User: The target is 7,8-dihydroneopterin aldolase from Pseudomonadota: MRLSPDRPRLPSSDDEGLDRMFLHGIEVHGRHGVFDFERRAGQRFVVDVDWWLATGAAVASDRLDATLCYKRLHDRVVAIIAGEPWSLIETLADALVRTLLAEFAAIEIVRVTVHKPDAPIGGTFADVGITMTRRRPIDRDGAG

The starting design is a 63-residue minibinder: QSFPELRRRLEVLFRGDLRRLRAQLIAEGLYSPAEIRQILRAYRVRFEAILAYNQRYVEAQQQ

Predicted starting complex, target first:
Amino acid sequence: MRLSPDRPRLPSSDDEGLDRMFLHGIEVHGRHGVFDFERRAGQRFVVDVDWWLATGAAVASDRLDATLCYKRLHDRVVAIIAGEPWSLIETLADALVRTLLAEFAAIEIVRVTVHKPDAPIGGTFADVGITMTRRRPIDRDGAG
Amino acid sequence: QSFPELRRRLEVLFRGDLRRLRAQLIAEGLYSPAEIRQILRAYRVRFEAILAYNQRYVEAQQQ
Repeated sequence: MRLSPDRPRLPSSDDEGLDRMFLHGIEVHGRHGVFDFERRAGQRFVVDVDWWLATGAAVASDRLDATLCYKRLHDRVVAIIAGEPWSLIETLADALVRTLLAEFAAIEIVRVTVHKPDAPIGGTFADVGITMTRRRPIDRDGAG
Repeated sequence: QSFPELRRRLEVLFRGDLRRLRAQLIAEGLYSPAEIRQILRAYRVRFEAILAYNQRYVEAQQQ
């Protein structure tokens, strides 16, 4: 019997040639949720982003054009959270990771945490959220 | 849109959402009437937090 080793690989700071960068605490007004009042009013969302990329060229040159623009990354996250409403934060997180990988070619691994601290749930808690981690898929043939 | 106008509309929507939630909780049969009241009170608390956030948000946009 042969078992598939399909368990997702966890991110590691020890991945060869990769360093972690992060931008935490991005606060955005968003309308994601299942309730009508949520979709109309919106509420506070907080997003943390961690990304892993190679920094060798940036370190060697000390040039801005050799690294990822984190202002652009920040603005893209804001646009997604403030834009099209999703019912589930799982779906929102999926949209974030897919978009960041698609639009920032240097990112090899991305992790987003979406916080919804004011979520209308009938209980007492400080926060609720999801952390989602995704690695860039391998391109076959390199055709592009 | 002024915040008092938004607040009025949000109250209407919230009452509708709560009505549906109460019906669901009753149909499930897992909660006492006292427990249902406590659950719905907790939802009101969360709604008030959302209103407070929206007041600040609307005020910041008007500058």

Where do they meet?

Advisor: Two binder helices cover the target's His29, its stretch from Phe35 to Arg44, and a loop around Pro120. Every structure and binding outcome here comes from computation, not measurement.

User: The binder's Tyr53, on the second helix, hydrogen-bonds to target His29 and rests against His29, Gln43 and Arg44. What happens to binding with Y53N?

Advisor: Predicted binding deteriorates, so the start remains the working design. The candidate cannot be placed reliably on the target. Asparagine is probably too short to cover the surface the ring spans.

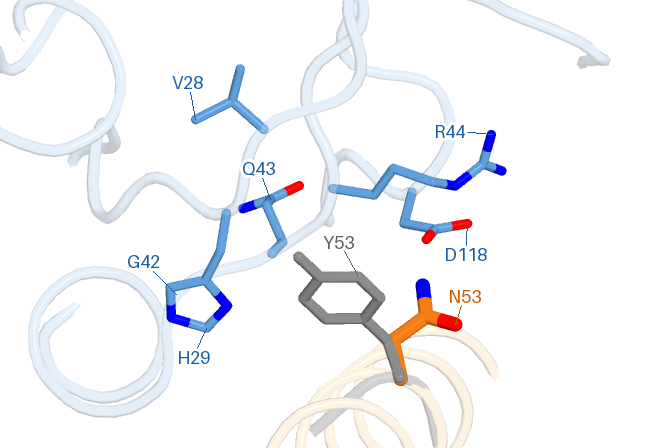
Y53N laid onto the earlier pose near target His29, Gln43 and Arg44, with the old side chain gray, the new one orange and target residues blue. Only one of the repeated predictions is pictured each time, with dashes for its possible hydrogen bonds; only those that persist from model to model count as bonds in the text.

User: Binder Tyr43 lies against target Phe35, Pro120, Ile121 and Gly122. Is Y43R+Y53N worse at binding than the working design?

Advisor: Yes, it is predicted to be worse, again without a dependable pose. Arginine may suit that nonpolar patch poorly, but Y53N already hurts alone, so Y43R's share is unknown.

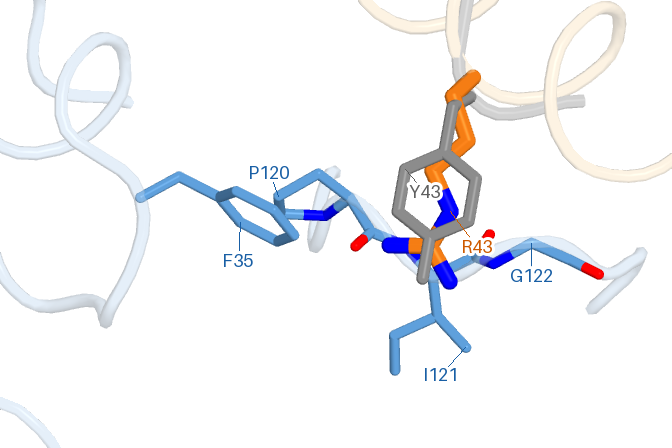
Y43R laid onto the earlier pose, beside target Phe35, Pro120, Ile121 and Gly122.

User: On the binder's first helix, Arg9 sits near target Arg40. Is R9E an improvement or a regression?

Advisor: A predicted improvement, and it joins the working design. Glu9 leans against Arg40 and forms a salt bridge with it, which likely turns repulsion between two positive charges into attraction.

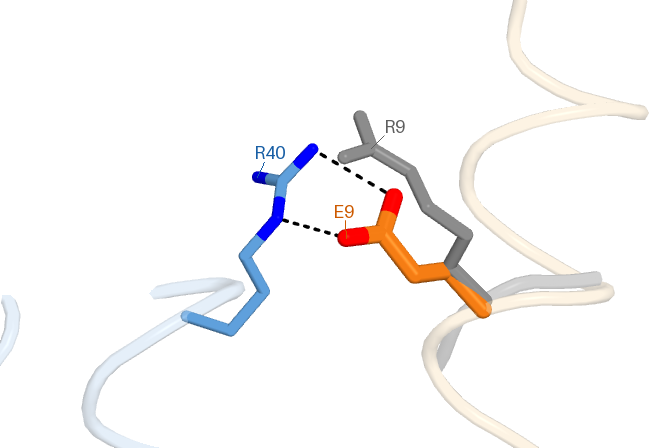
R9E beside target Arg40.

User: Binder Phe47 contacts target Phe37. How does F47L affect recognition?

Advisor: Modelled recognition suffers, so Phe47 stays. Leu47 makes no lasting contact with the target. Although still hydrophobic, it presumably lacks the reach to meet Phe37.

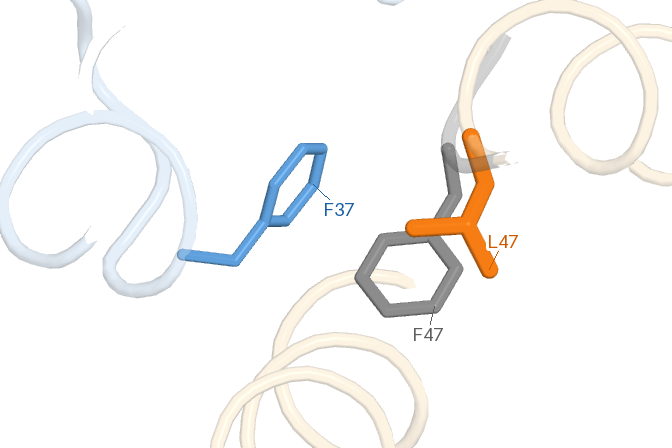
F47L beside target Phe37.

User: Binder Arg20 forms a salt bridge with target Asp36, while Tyr53 covers the His29 patch. Does R20V+Y53A strengthen or weaken the complex?

Advisor: It weakens the predicted complex, and neither edit is kept. Both smaller side chains lose touch with the target, though binder Asn54 gains a hydrogen bond to the backbone of target Ala41. Either loss could be responsible.

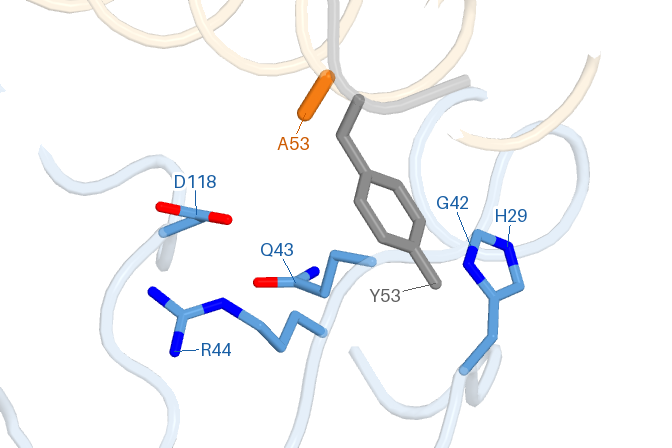
Y53A near target His29, Gln43 and Arg44.

User: Binder Ala49, on the second helix, has no regular partner on the target. Gain, loss or no change from A49R?

Advisor: A computed gain, carried forward with R9E. Arg49 forms a salt bridge with target Asp118, its long side chain apparently reaching a charge that alanine leaves unused.

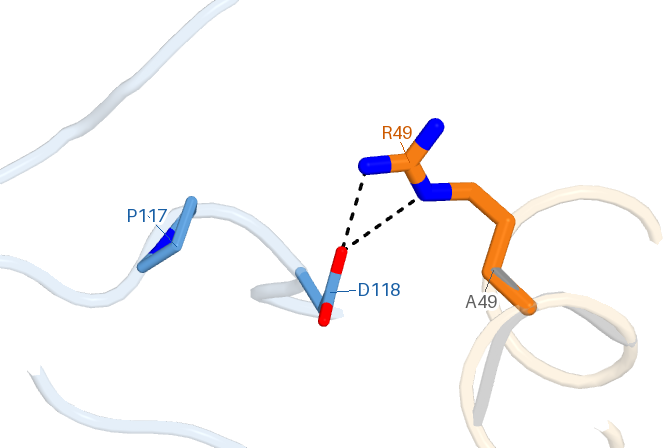
A49R near target Pro117 and Asp118.

User: Back at the binder's Phe47, against target Phe37, what happens with F47M?

Advisor: Predicted binding deteriorates sharply, so Phe47 stays. Met47 still touches Phe37, and binder Asn54 gains a hydrogen bond to the target's Ala41 backbone, so the contacts don't explain the drop. Together with the leucine result, it suggests that the aromatic ring matters.

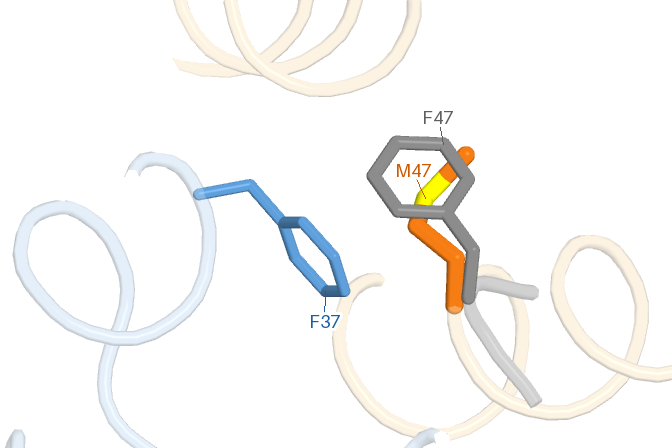
F47M beside target Phe37.

User: Binder Phe14 meets the same Phe37 from the first helix. Is the F14P candidate worse than the working design?

Advisor: Yes, far worse in the prediction, and it is set aside. No trustworthy pose emerges. Proline removes the aromatic ring and lacks the backbone hydrogen a helix needs, so it may disturb both contact and fold.

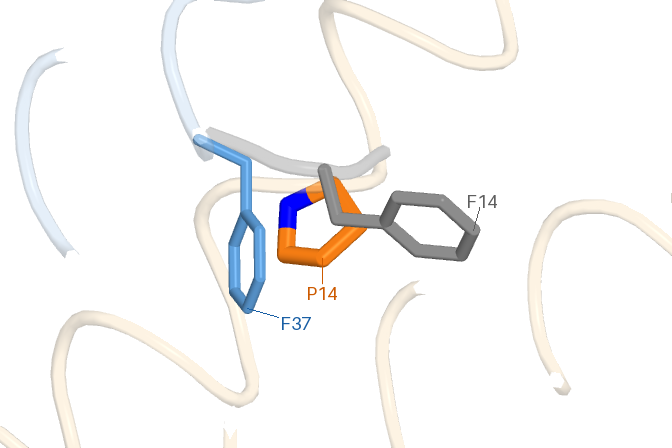
F14P beside target Phe37.

User: Binder Tyr43 spans target Phe35 and Pro120 through Gly122. Is Y43M an improvement or a regression?

Advisor: An improvement in computed binding, so the working design takes Met43. It touches the same four residues, leaving no obvious explanation. Perhaps a flexible, nonpolar chain fits this patch more comfortably than a rigid ring with a hydroxyl.

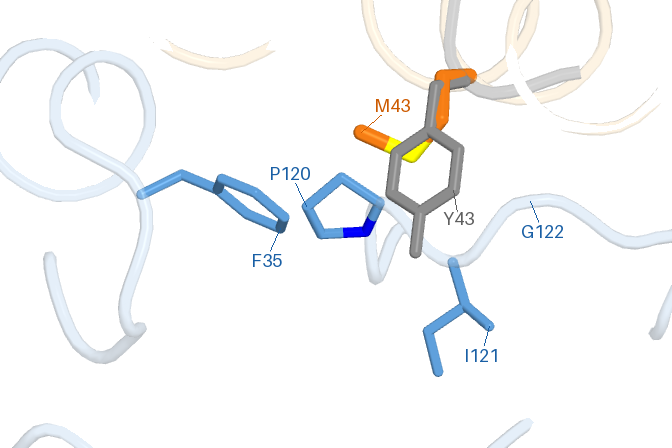
Y43M among target Phe35, Pro120, Ile121 and Gly122.

User: In the working design, Gln1 hydrogen-bonds to target Arg40, and Ala42 sits against target Gly122. What does Q1R+A42S do to recognition?

Advisor: Recognition is expected to suffer, and the pair is dropped. Arg1 puts a positive charge near Arg40, Ser42 only grazes target Gly122 and Gly123, and binder Met43 loses Gly122. Repulsion and looser packing are both plausible, and this candidate cannot separate them.

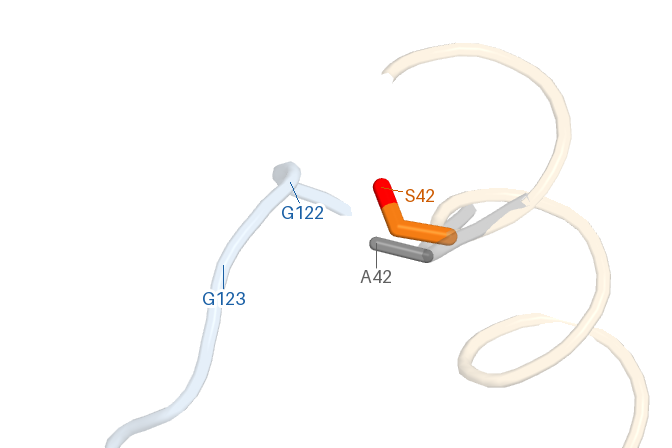
A42S near target Gly122 and Gly123.

User: Binder Arg46 hydrogen-bonds to the backbone of target Pro117 and Ala119, and touches Asp118, Pro120 and Phe125. Does R46A strengthen or weaken the complex?

Advisor: Neither: predicted binding is about the same, and the working design is unchanged. Ala46 keeps only the Pro120 contact. Arginine's extra interactions may barely repay the cost of immobilising a long, charged side chain.

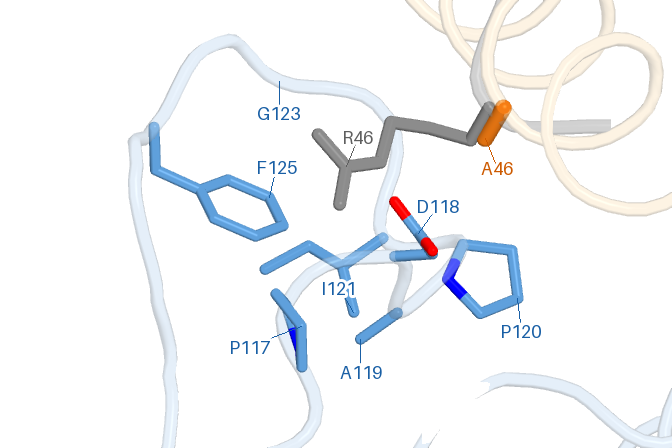
R46A near target Pro117, Asp118, Ala119, Pro120 and Phe125.

User: Binder Glu9 pairs with target Arg40, and Met43 covers the target's Phe35 and Pro120 patch. Gain, loss or no change from E9D+M43Y?

Advisor: A predicted loss, so Glu9 and Met43 remain. The shorter Asp9 keeps the salt bridge but no longer rests against Arg40, while Tyr43 touches the same residues as methionine. Undoing Y43M probably contributes, and aspartate's own effect is unresolved.

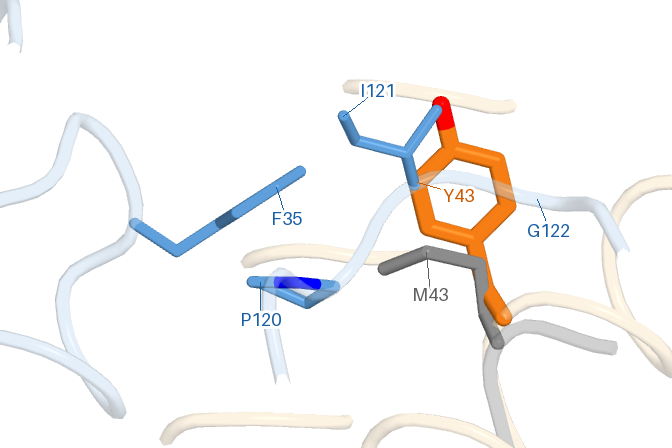
M43Y among target Phe35, Pro120, Ile121 and Gly122.

User: With Met43 on that same patch, what happens when the binder carries M43N?

Advisor: Modelled binding deteriorates, and methionine stays. Asn43 merely brushes target Phe35, Pro120, Ile121 and Gly122. It is probably too short and polar for a surface that methionine and tyrosine both cover.

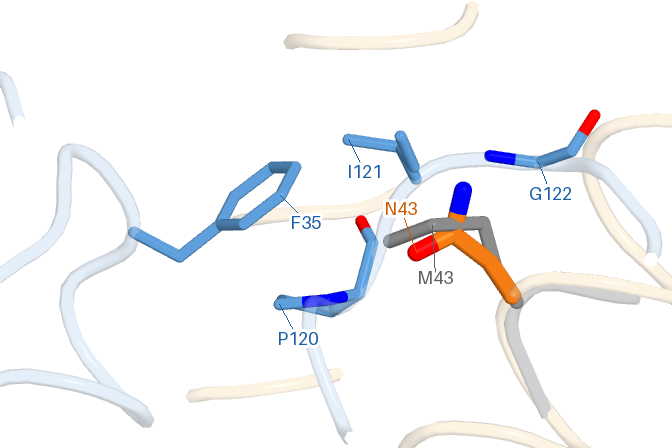
M43N among target Phe35, Pro120, Ile121 and Gly122.

User: Binder Leu18 makes no consistent target contact, while Arg46 lies along the target's Pro120 loop. Is L18M+R46S worse than the working design?

Advisor: No, it is predicted to be better, and both edits are kept. Met18 reaches target Phe35. Ser46 touches Pro120 and hydrogen-bonds to the backbone of target Gly122, although binder Met43 loses its Gly122 contact. The benefit could come from the added nonpolar contact, the new hydrogen bond or both.

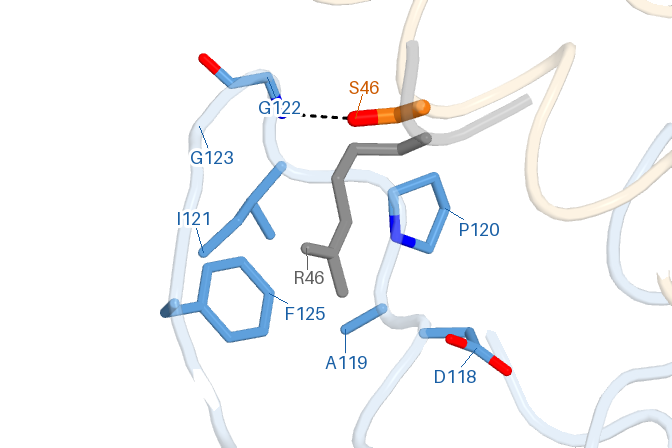
R46S beside the target loop containing Asp118, Pro120 and Gly122.

User: Binder Gln1 hydrogen-bonds to target Arg40. Binder Asp17 nestles against target Phe35, Asp36 and Phe37, hydrogen-bonding to the backbone of the last two. Is Q1M+D17E an improvement or a regression?

Advisor: A large predicted regression, so neither is kept. Met1 hardly reaches Arg40. Glu17 loses the Phe37 backbone bond and its packing against Asp36, while keeping the Asp36 backbone bond and staying near that negative charge. Binder Met18 loses Phe35, though binder Leu10 gains Phe37. Glutamate may be too long for this backbone site, but the lost Gln1 bond could matter too.

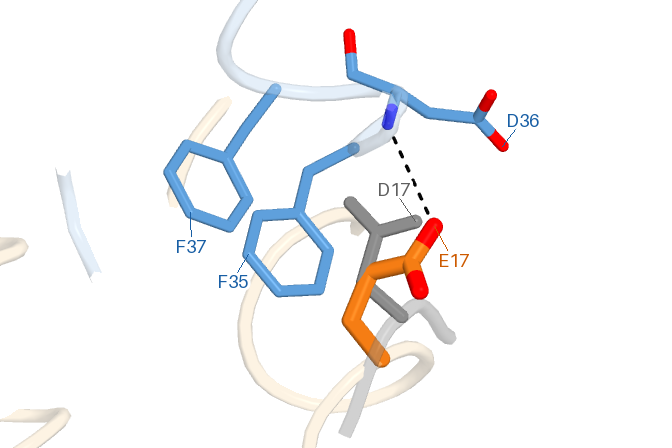
D17E beside target Phe35, Asp36 and Phe37.

User: Binder Ala42 rests on target Gly122. How does A42S alone affect recognition?

Advisor: Computed recognition looks essentially the same, and Ala42 stays. Ser42 keeps the Gly122 contact, so either small residue seems to fit. That points toward Q1R as the trouble in Q1R+A42S, although the working design has changed in between.

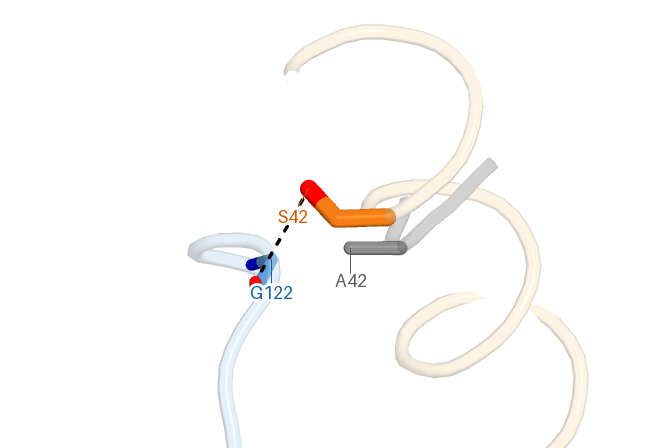
A42S beside target Gly122.

User: Which design ranks highest overall?

Advisor: The one carrying R9E+L18M+Y43M+R46S+A49R, which is predicted to bind far better than the start and has a confidently modelled interface: QSFPELRRELEVLFRGDMRRLRAQLIAEGLYSPAEIRQILRAMRVSFERILAYNQRYVEAQQQ

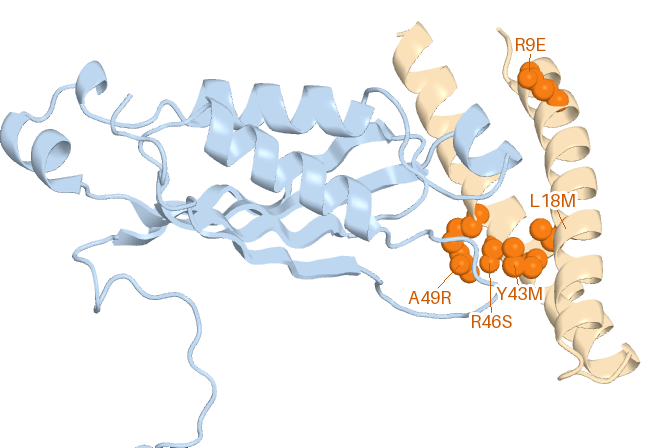
The whole final complex, with the target pale blue, the binder pale orange and side chains that differ from the start as orange spheres.

User: What does this target want from a binder?

Advisor: The predictions favor nonpolar cover for target Phe35, Phe37 and Pro120. On the binder, that means Phe14 and Phe47 against Phe37, supported by Leu13 and Ile50, and methionine at 43 ahead of tyrosine or asparagine. Binder Tyr53 supplies a ring and a hydrogen bond at target His29.

Around that core, they favor complementary charges: binder Glu9 for target Arg40, and Arg49 near target Asp118, although that salt bridge is not evident in the final model. The best design also keeps Arg20 paired with target Asp36, Asp17 on the target's backbone and Gln1 at Arg40, and adds Met18 with Ser46, but those choices are tested only in pairs. Small side chains suffice at binder positions 42 and 46.

The predictions argue against proline at 14, leucine or methionine at 47, short replacements at 43 or 53, and positive charge facing the target's Arg40.